# Mutations in a nanobody directed at CheW

The target was the chemotaxis protein CheW from Gluconobacter wancherniae.

Target sequence: MEKVLIFTVGSQTYALDAACISEIRGKIQPTPLPGSPKEILGIINIRGKIFPVIDLGVRLSSDVVGEKKVIIIVESKEKSIGILVDNVSDIEDSSKFTLQNLPSTTPKNIQNLVTAIMSEGDRMIFFLEAEKIISEIAAV

Starting nanobody, numbered sequentially along the chain: EVQLVESGGGLVQAGGSLRLSCAASGSSLNFLIEGWYRQAPGKQRVVVASIFSDGIIIYSNSVKGRFTISRDNAKNTVYLQMNSLKPEDTAVYYCWLLGEGNKDYWGQGTQVTVSS

Computed backbone of the complex, before any changes:
Amino acid sequence: MEKVLIFTVGSQTYALDAACISEIRGKIQPTPLPGSPKEILGIINIRGKIFPVIDLGVRLSSDVVGEKKVIIIVESKEKSIGILVDNVSDIEDSSKFTLQNLPSTTPKNIQNLVTAIMSEGDRMIFFLEAEKIISEIAAV
Amino acid sequence: EVQLVESGGGLVQAGGSLRLSCAASGSSLNFLIEGWYRQAPGKQRVVVASIFSDGIIIYSNSVKGRFTISRDNAKNTVYLQMNSLKPEDTAVYYCWLLGEGNKDYWGQGTQVTVSS
């Protein structure tokens, strides 16, 4: 992992491995799938390919409702989803951050998706793994 | 033009199992999503399970862990294995396919009745 994409959801800052990102777009209104889990907003069509869209703030139980302006298309093992986030900040070298383990007191819903804390000075950034997000949606 | 043919519905006791099948036929197609909806009496039609062309599967919370969707690409057939059936699962089940050009195709429905 050489570079990470930094983005926000509510009051928290997150990162994804930039190698997993196939596209970043302004929000497109998803077509709903009535009856699906609440974090699944529906599906979007980008140049003929269909993606389910996850409201990451709903999934992470964010304490602040953000602007939800950006969809990040992530891909792992030939599967792709859209992740709705508030804002994308920058792509940065992963080498500028110090990696730390999650505290044992970290809430379970966070531990299921976040595998490390990345720190730089006063910045603390939760590292999300795209494969964990995708596997939570994809069945066994 | 695509045609969807459902089979496997019926009457079953609570705790039992059923397997639904939906065979797609017609012109050559690259499906985008296939899946199952259901409509209980007096309720709106809602998604139960869907499978995307890249293999992502989404279940409704009410069936997760009990139902399994799968696809046989060689037969153009999607299956819904329904285990641990409850009276609440009583509904007409519809096969659904989203094809190229965002065209929706629906089967005629198959009744599933779960008795206590």

All structures and binding changes described here were computed from modelled interfaces, and none was measured.

## L32N and L98M

The first candidate combined L32N in CDR1 with L98M in CDR3, and predicted binding was greatly improved. Asn32 kept leucine's packing against CheW Ile50. Leu98 had only grazed the target's Ile43 and Ile50, whereas Met98 packed on Ile43, perhaps because its flexible side chain reached that hydrophobic surface more easily. Neither mutation could be credited alone, and the pair became the parent.

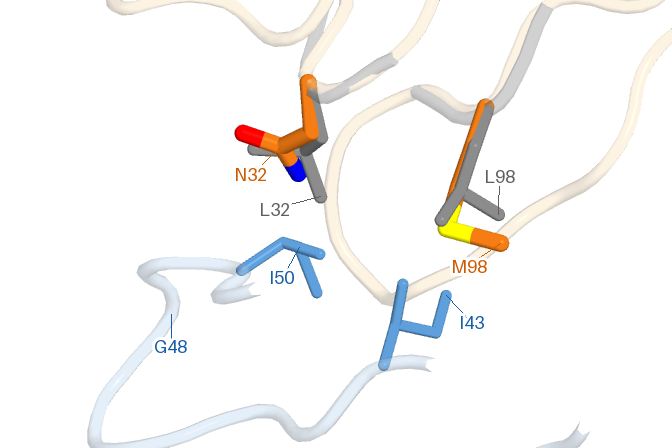
L32N and L98M near CheW Ile43, Gly48 and Ile50, with old side chains gray, new ones orange and target residues blue. Dashes in these pictures mark polar contacts in a single prediction; the text counts only contacts that most of the models share.

## I57P and Y59H

With I57P and Y59H in CDR2, predicted binding was reduced. Pro57 packed on CheW Ala138, which isoleucine had only brushed, and His59 retained tyrosine's contact with Val140. Binder Gly65 gained a backbone hydrogen bond to that valine, but binder Ile56 lost its packing on target Pro52. Proline's rigidity may have displaced its neighbor. The parent was retained.

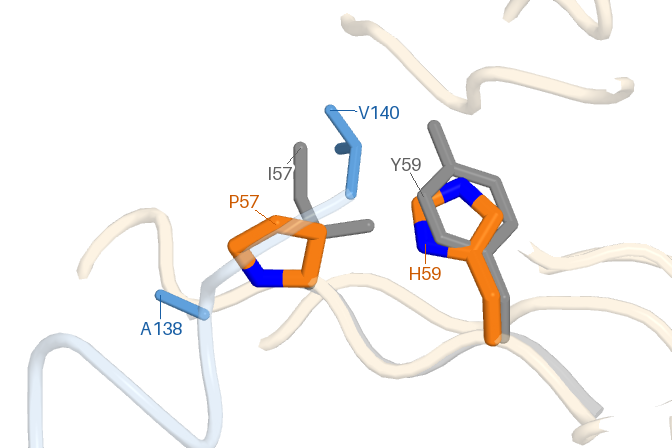
I57P and Y59H beside CheW Ala138 and Val140.

## G99P and N102D

The CDR3 mutations G99P and N102D improved predicted binding. Position 99 made no lasting target contact before or after, and Asp102 gave up asparagine's hydrogen bond to CheW Asn45. Elsewhere, binder Asn32 gained a hydrogen bond to the backbone of target Ile50. Proline may have stiffened the loop usefully, although the local contacts did not explain the gain. Both mutations were carried forward.

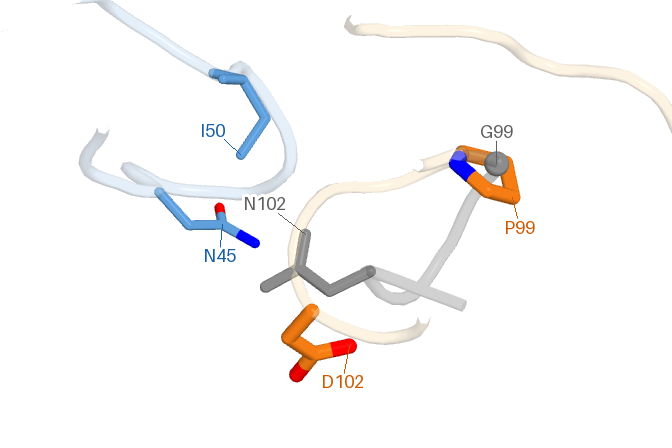
G99P and N102D with CheW Asn45 and Ile50.

## D54G and Y59W

Pairing D54G with Y59W in CDR2 sharply reduced predicted binding. Asp54 had packed on CheW Lys79 and hydrogen-bonded to the backbone of Ser80; glycine, lacking a side chain, barely met either. Trp59 still lay against target Val140, while binder Val47 and Ile58 lost their packing on CheW Leu33 and Ile137, respectively. Removing a polar anchor was a plausible cause, and the candidate was dropped.

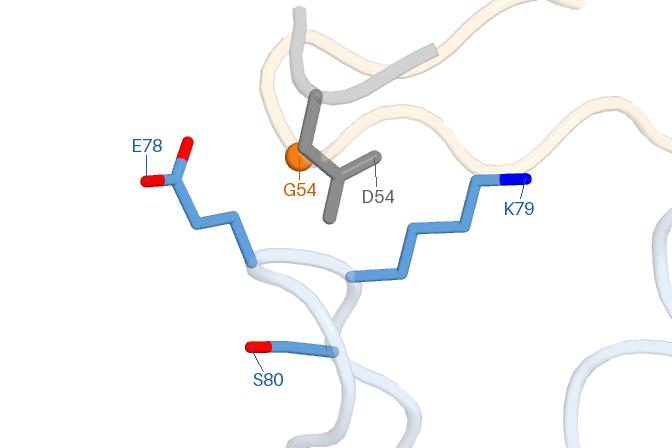
D54G beside CheW Glu78, Lys79 and Ser80.

## F52R and M98V

Predicted binding was greatly reduced by F52R in CDR2 and M98V in CDR3. In the parent, Phe52 and Met98 both covered CheW Ile43 and Ile50, with the ring also resting on target Pro52. The candidate could not be placed reliably on the target. A charged arginine and a shorter valine probably suited this hydrophobic patch poorly, and neither was kept.

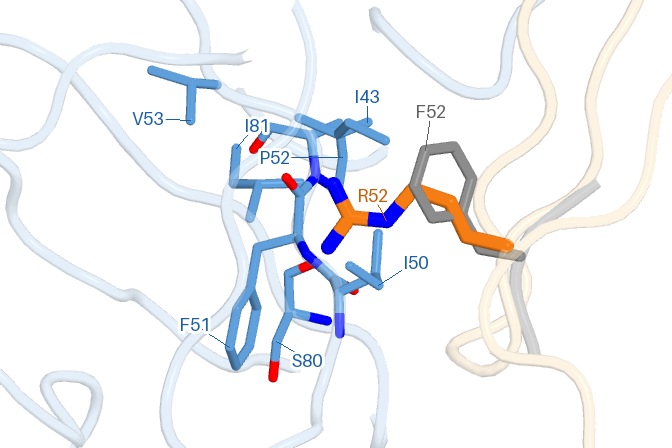
F52R laid onto the parent's pose, near CheW Ile43, Ile50, Phe51 and Pro52.

## I33S and I57F

Combining I33S in CDR1 with I57F in CDR2 left predicted binding much reduced. Ser33 lost isoleucine's light contact with CheW Ile43 and Ile50. Phe57 packed on the target's Ala139 and Val140 and formed a backbone hydrogen bond with Ile137, but binder Ile58 came away from CheW Ile40 and Ile137. The new contacts near the target's C-terminus apparently failed to compensate, so the parent stood.

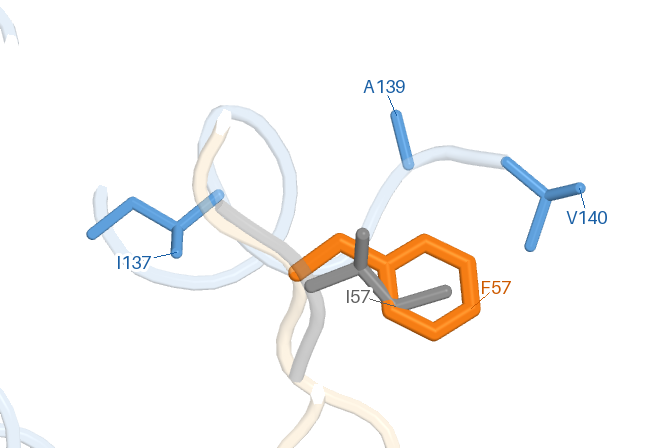
I57F with CheW Ile137, Ala139 and Val140.

## N32L and S50P

The CDR1 reversion N32L, together with S50P in CDR2, brought a large reduction in predicted binding. Leu32 still packed on CheW Ile50 but lacked the amide's hydrogen bonds to the backbone of Gly48 and Ile50. Binder Pro50 lost serine's faint contact with target Leu33 and may also have distorted its own strand. Either could have been costly, and both were discarded.

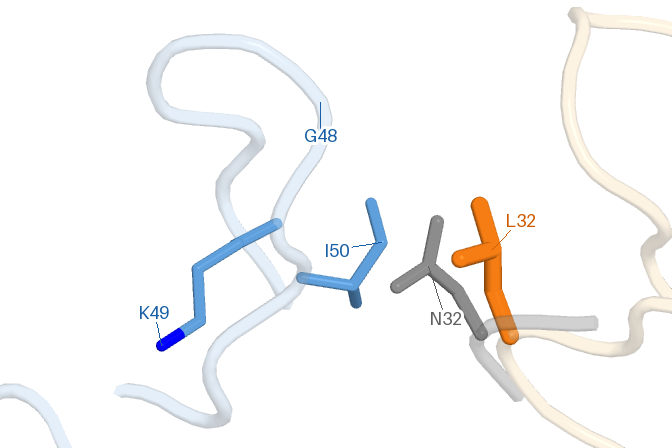
N32L near CheW Gly48, Lys49 and Ile50.

## F52I and M98E

For F52I with M98E, predicted binding was strongly reduced. Ile52 still met CheW Ile50 and Pro52, and Glu98 grazed Ile50, but neither reached Ile43. Binder Asn32 also lost its hydrogen bond to target Ile50, and binder Ile58 its packing on Ile137. A smaller side chain and a carboxylate likely left the hydrophobic patch poorly covered. The parent remained.

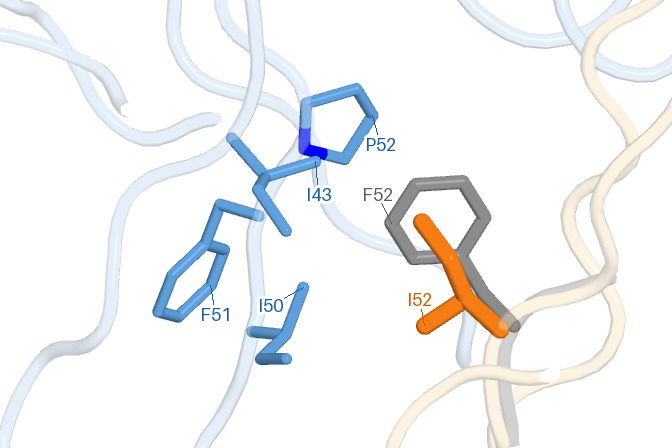
F52I with CheW Ile43, Ile50, Phe51 and Pro52.

## I57R and W96Q

Predicted binding was reduced when I57R in CDR2 accompanied W96Q in CDR3. Arg57, like isoleucine, only skimmed the CheW C-terminus, and Gln96 lost tryptophan's light contact with target Leu33. The binder's Asn32 hydrogen bond and Phe52 packing at CheW Ile50 disappeared, as did the contact of Ile58 with target Ile137. These wider losses suggested a shifted fit, and the candidate was set aside.

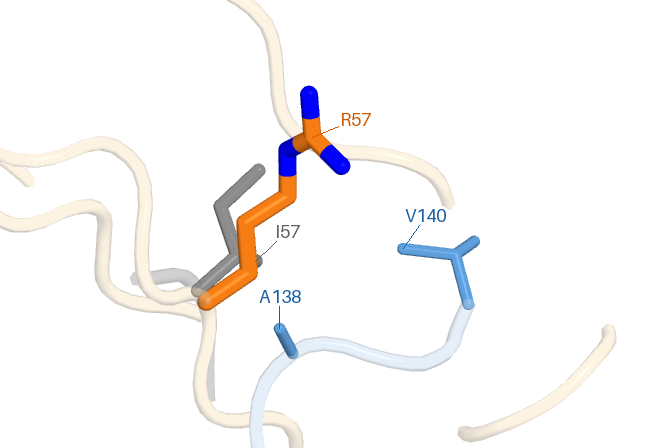
I57R near CheW Ala138 and Val140.

## F52W and G55I

Under the CDR2 mutations F52W and G55I, predicted binding was greatly reduced. No dependable pose emerged to compare with the parent, where Phe52 covered the hydrophobic patch and Gly55 lay lightly against CheW Lys79. The larger indole may have crowded the site, or isoleucine may have strained a turn suited to glycine. Neither was adopted.

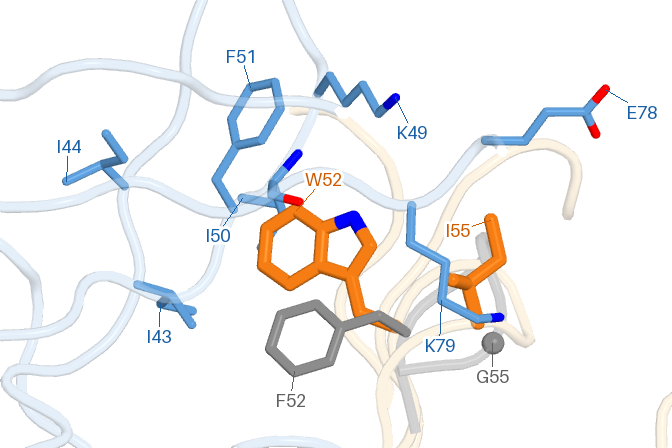
F52W and G55I laid onto the parent's pose, near CheW Ile43, Ile50, Phe51 and Lys79.

## F52I and I58V

A candidate carrying F52I and I58V showed steeply reduced predicted binding. Its placement on the target was too uncertain to assign contacts. The parent's Phe52 and Ile58 had both packed on CheW Pro52, with Ile58 also meeting Ile40 and Ile137. Shrinking both side chains probably underfilled this nonpolar surface, and the parent was kept.

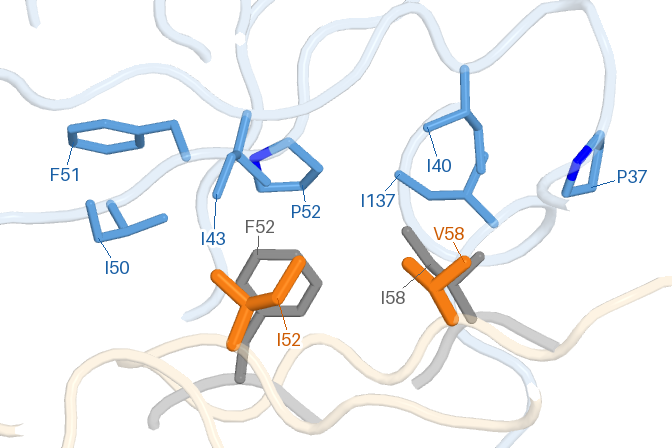
F52I and I58V with CheW Ile40, Ile43, Ile50, Pro52 and Ile137.

## F52Y and G101V

With F52Y in CDR2 and G101V in CDR3, predicted binding was improved. Tyr52 preserved aromatic packing on CheW Ile43 and Pro52, though not Ile50, and binder Val47 lost contact with target Ser36. Val101 packed on CheW Asn45, which glycine had scarcely touched. The added packing may have outweighed the losses, although the mutations were not separated. This candidate became the parent.

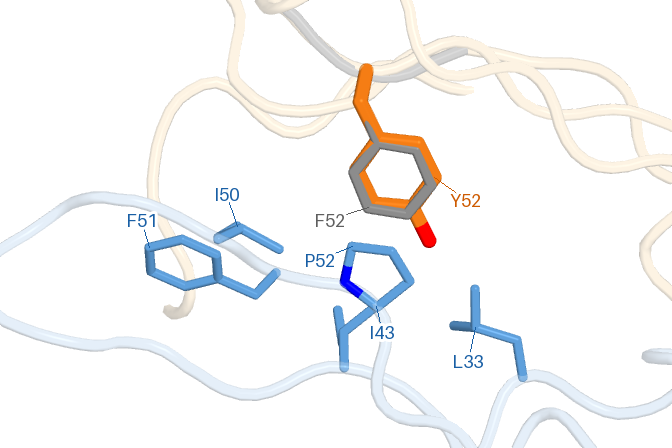
F52Y near CheW Leu33, Ile43, Ile50 and Pro52.

## D54T and V101G

D54T and the reversion V101G together reduced predicted binding. Thr54 kept hydrogen bonding to the CheW Ser80 backbone but packed on Lys49 and Phe51 instead of Lys79. Gly101 lost target Asn45, and binder Met98 left Ile43. New contacts from the binder's Asn32, Tyr52 and Ile58 apparently could not offset these changes, so Asp54 and Val101 stayed.

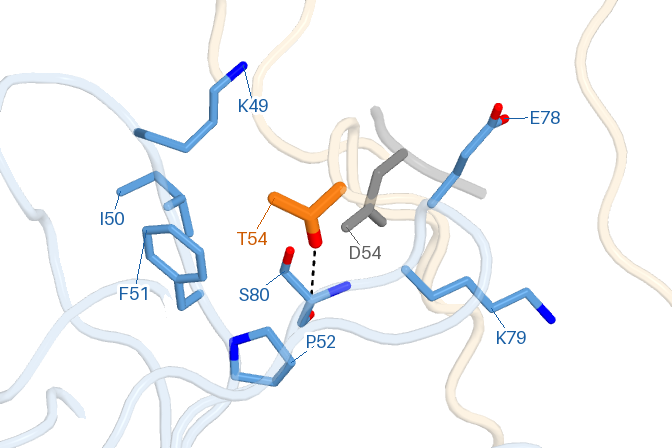
D54T with CheW Lys49, Phe51, Lys79 and Ser80.

## Y52F and D54V

Predicted binding was reduced by the reversion Y52F combined with D54V. Phe52 added packing on CheW Ile50 and Phe51. Val54 traded Lys79 for Lys49, Phe51 and Ser80, bonding to the serine through its backbone. Meanwhile, the binder's Ile56, Trp96 and Met98 lost their packing on target Lys79, Leu33 and Ile43, respectively. Local hydrophobic gains seemed to come at the expense of the wider fit, and the parent was retained.

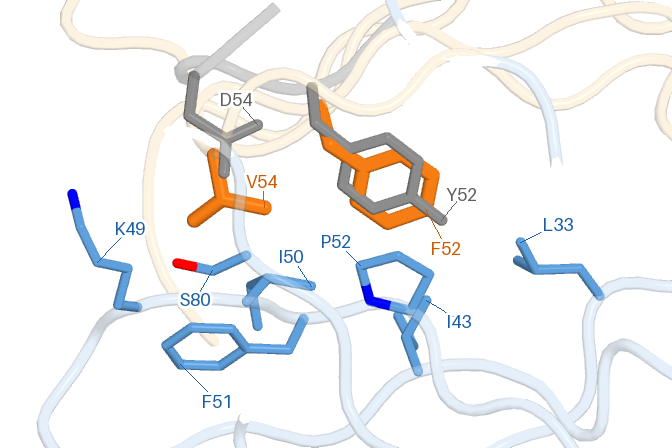
Y52F and D54V near CheW Ile43, Lys49, Phe51, Pro52 and Ser80.

## D54E and I56P

The CDR2 pair D54E and I56P greatly reduced predicted binding. The longer Glu54 left CheW Lys79, formed a salt bridge with Lys49 and made a backbone hydrogen bond with Ser80. Pro56 packed on target Pro52 and Ile81 in place of Lys79 and Ser80. Binder Tyr52 and Val101 gained packing too, so the contacts did not fully explain the loss; proline may have strained the loop. The candidate was dropped.

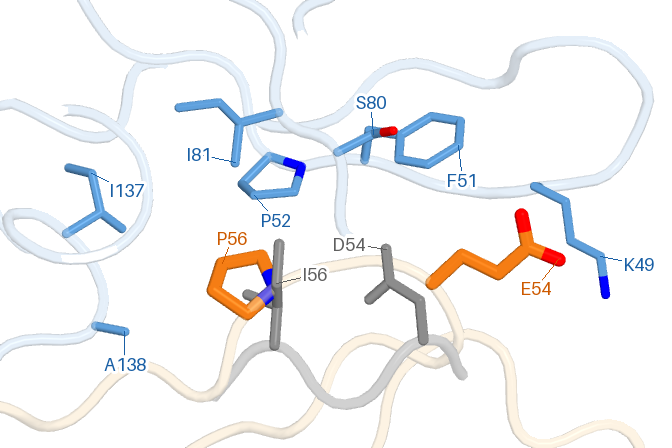
D54E and I56P with CheW Lys49, Pro52, Ser80 and Ile81.

## What the predictions favored against CheW

The best design carried L32N, F52Y, L98M, G99P, G101V and N102D. Its modelled interface was confident, and predicted binding was greatly improved over the start.

Final sequence: EVQLVESGGGLVQAGGSLRLSCAASGSSLNFNIEGWYRQAPGKQRVVVASIYSDGIIIYSNSVKGRFTISRDNAKNTVYLQMNSLKPEDTAVYYCWLMPEVDKDYWGQGTQVTVSS

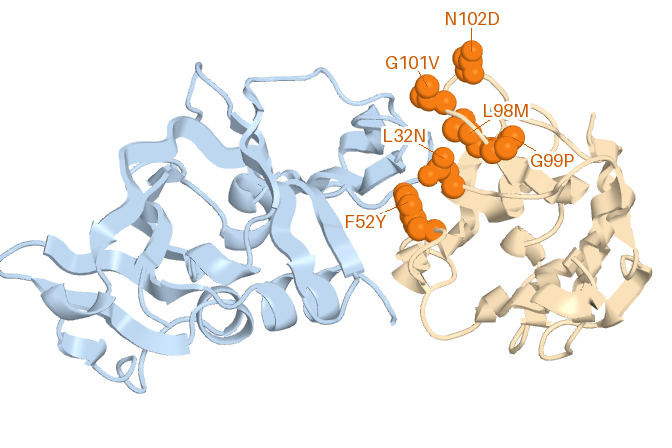
The final complex, with CheW pale blue, the nanobody pale orange and side chains differing from the start as orange spheres.

Because mutations came in pairs, preferences at single positions remained inferences. The predictions favored covering CheW's hydrophobic Ile40, Ile43, Ile50 and Pro52 with a single aromatic ring at binder position 52, methionine at 98 and isoleucine at 58. Around this patch, they favored the binder's Asn32 amide against the target backbone at Gly48 and Ile50, a short acidic Asp54 and nonpolar Ile56 against Lys79 and Ser80, and Val101 against Asn45. The binder's Val46, Val47, Asn61 and Trp96 supplied further packing on the target loop from Leu33 to Pro37.

Candidates fared poorly with charged or smaller side chains at binder positions 52 and 98, tryptophan at 52, any tested replacement for Asp54, or proline at 50, 56 or 57. Extra contacts with CheW Lys49 or the C-terminus were not enough to improve predicted binding, which was best when the hydrophobic patch stayed covered and the polar anchors around it held.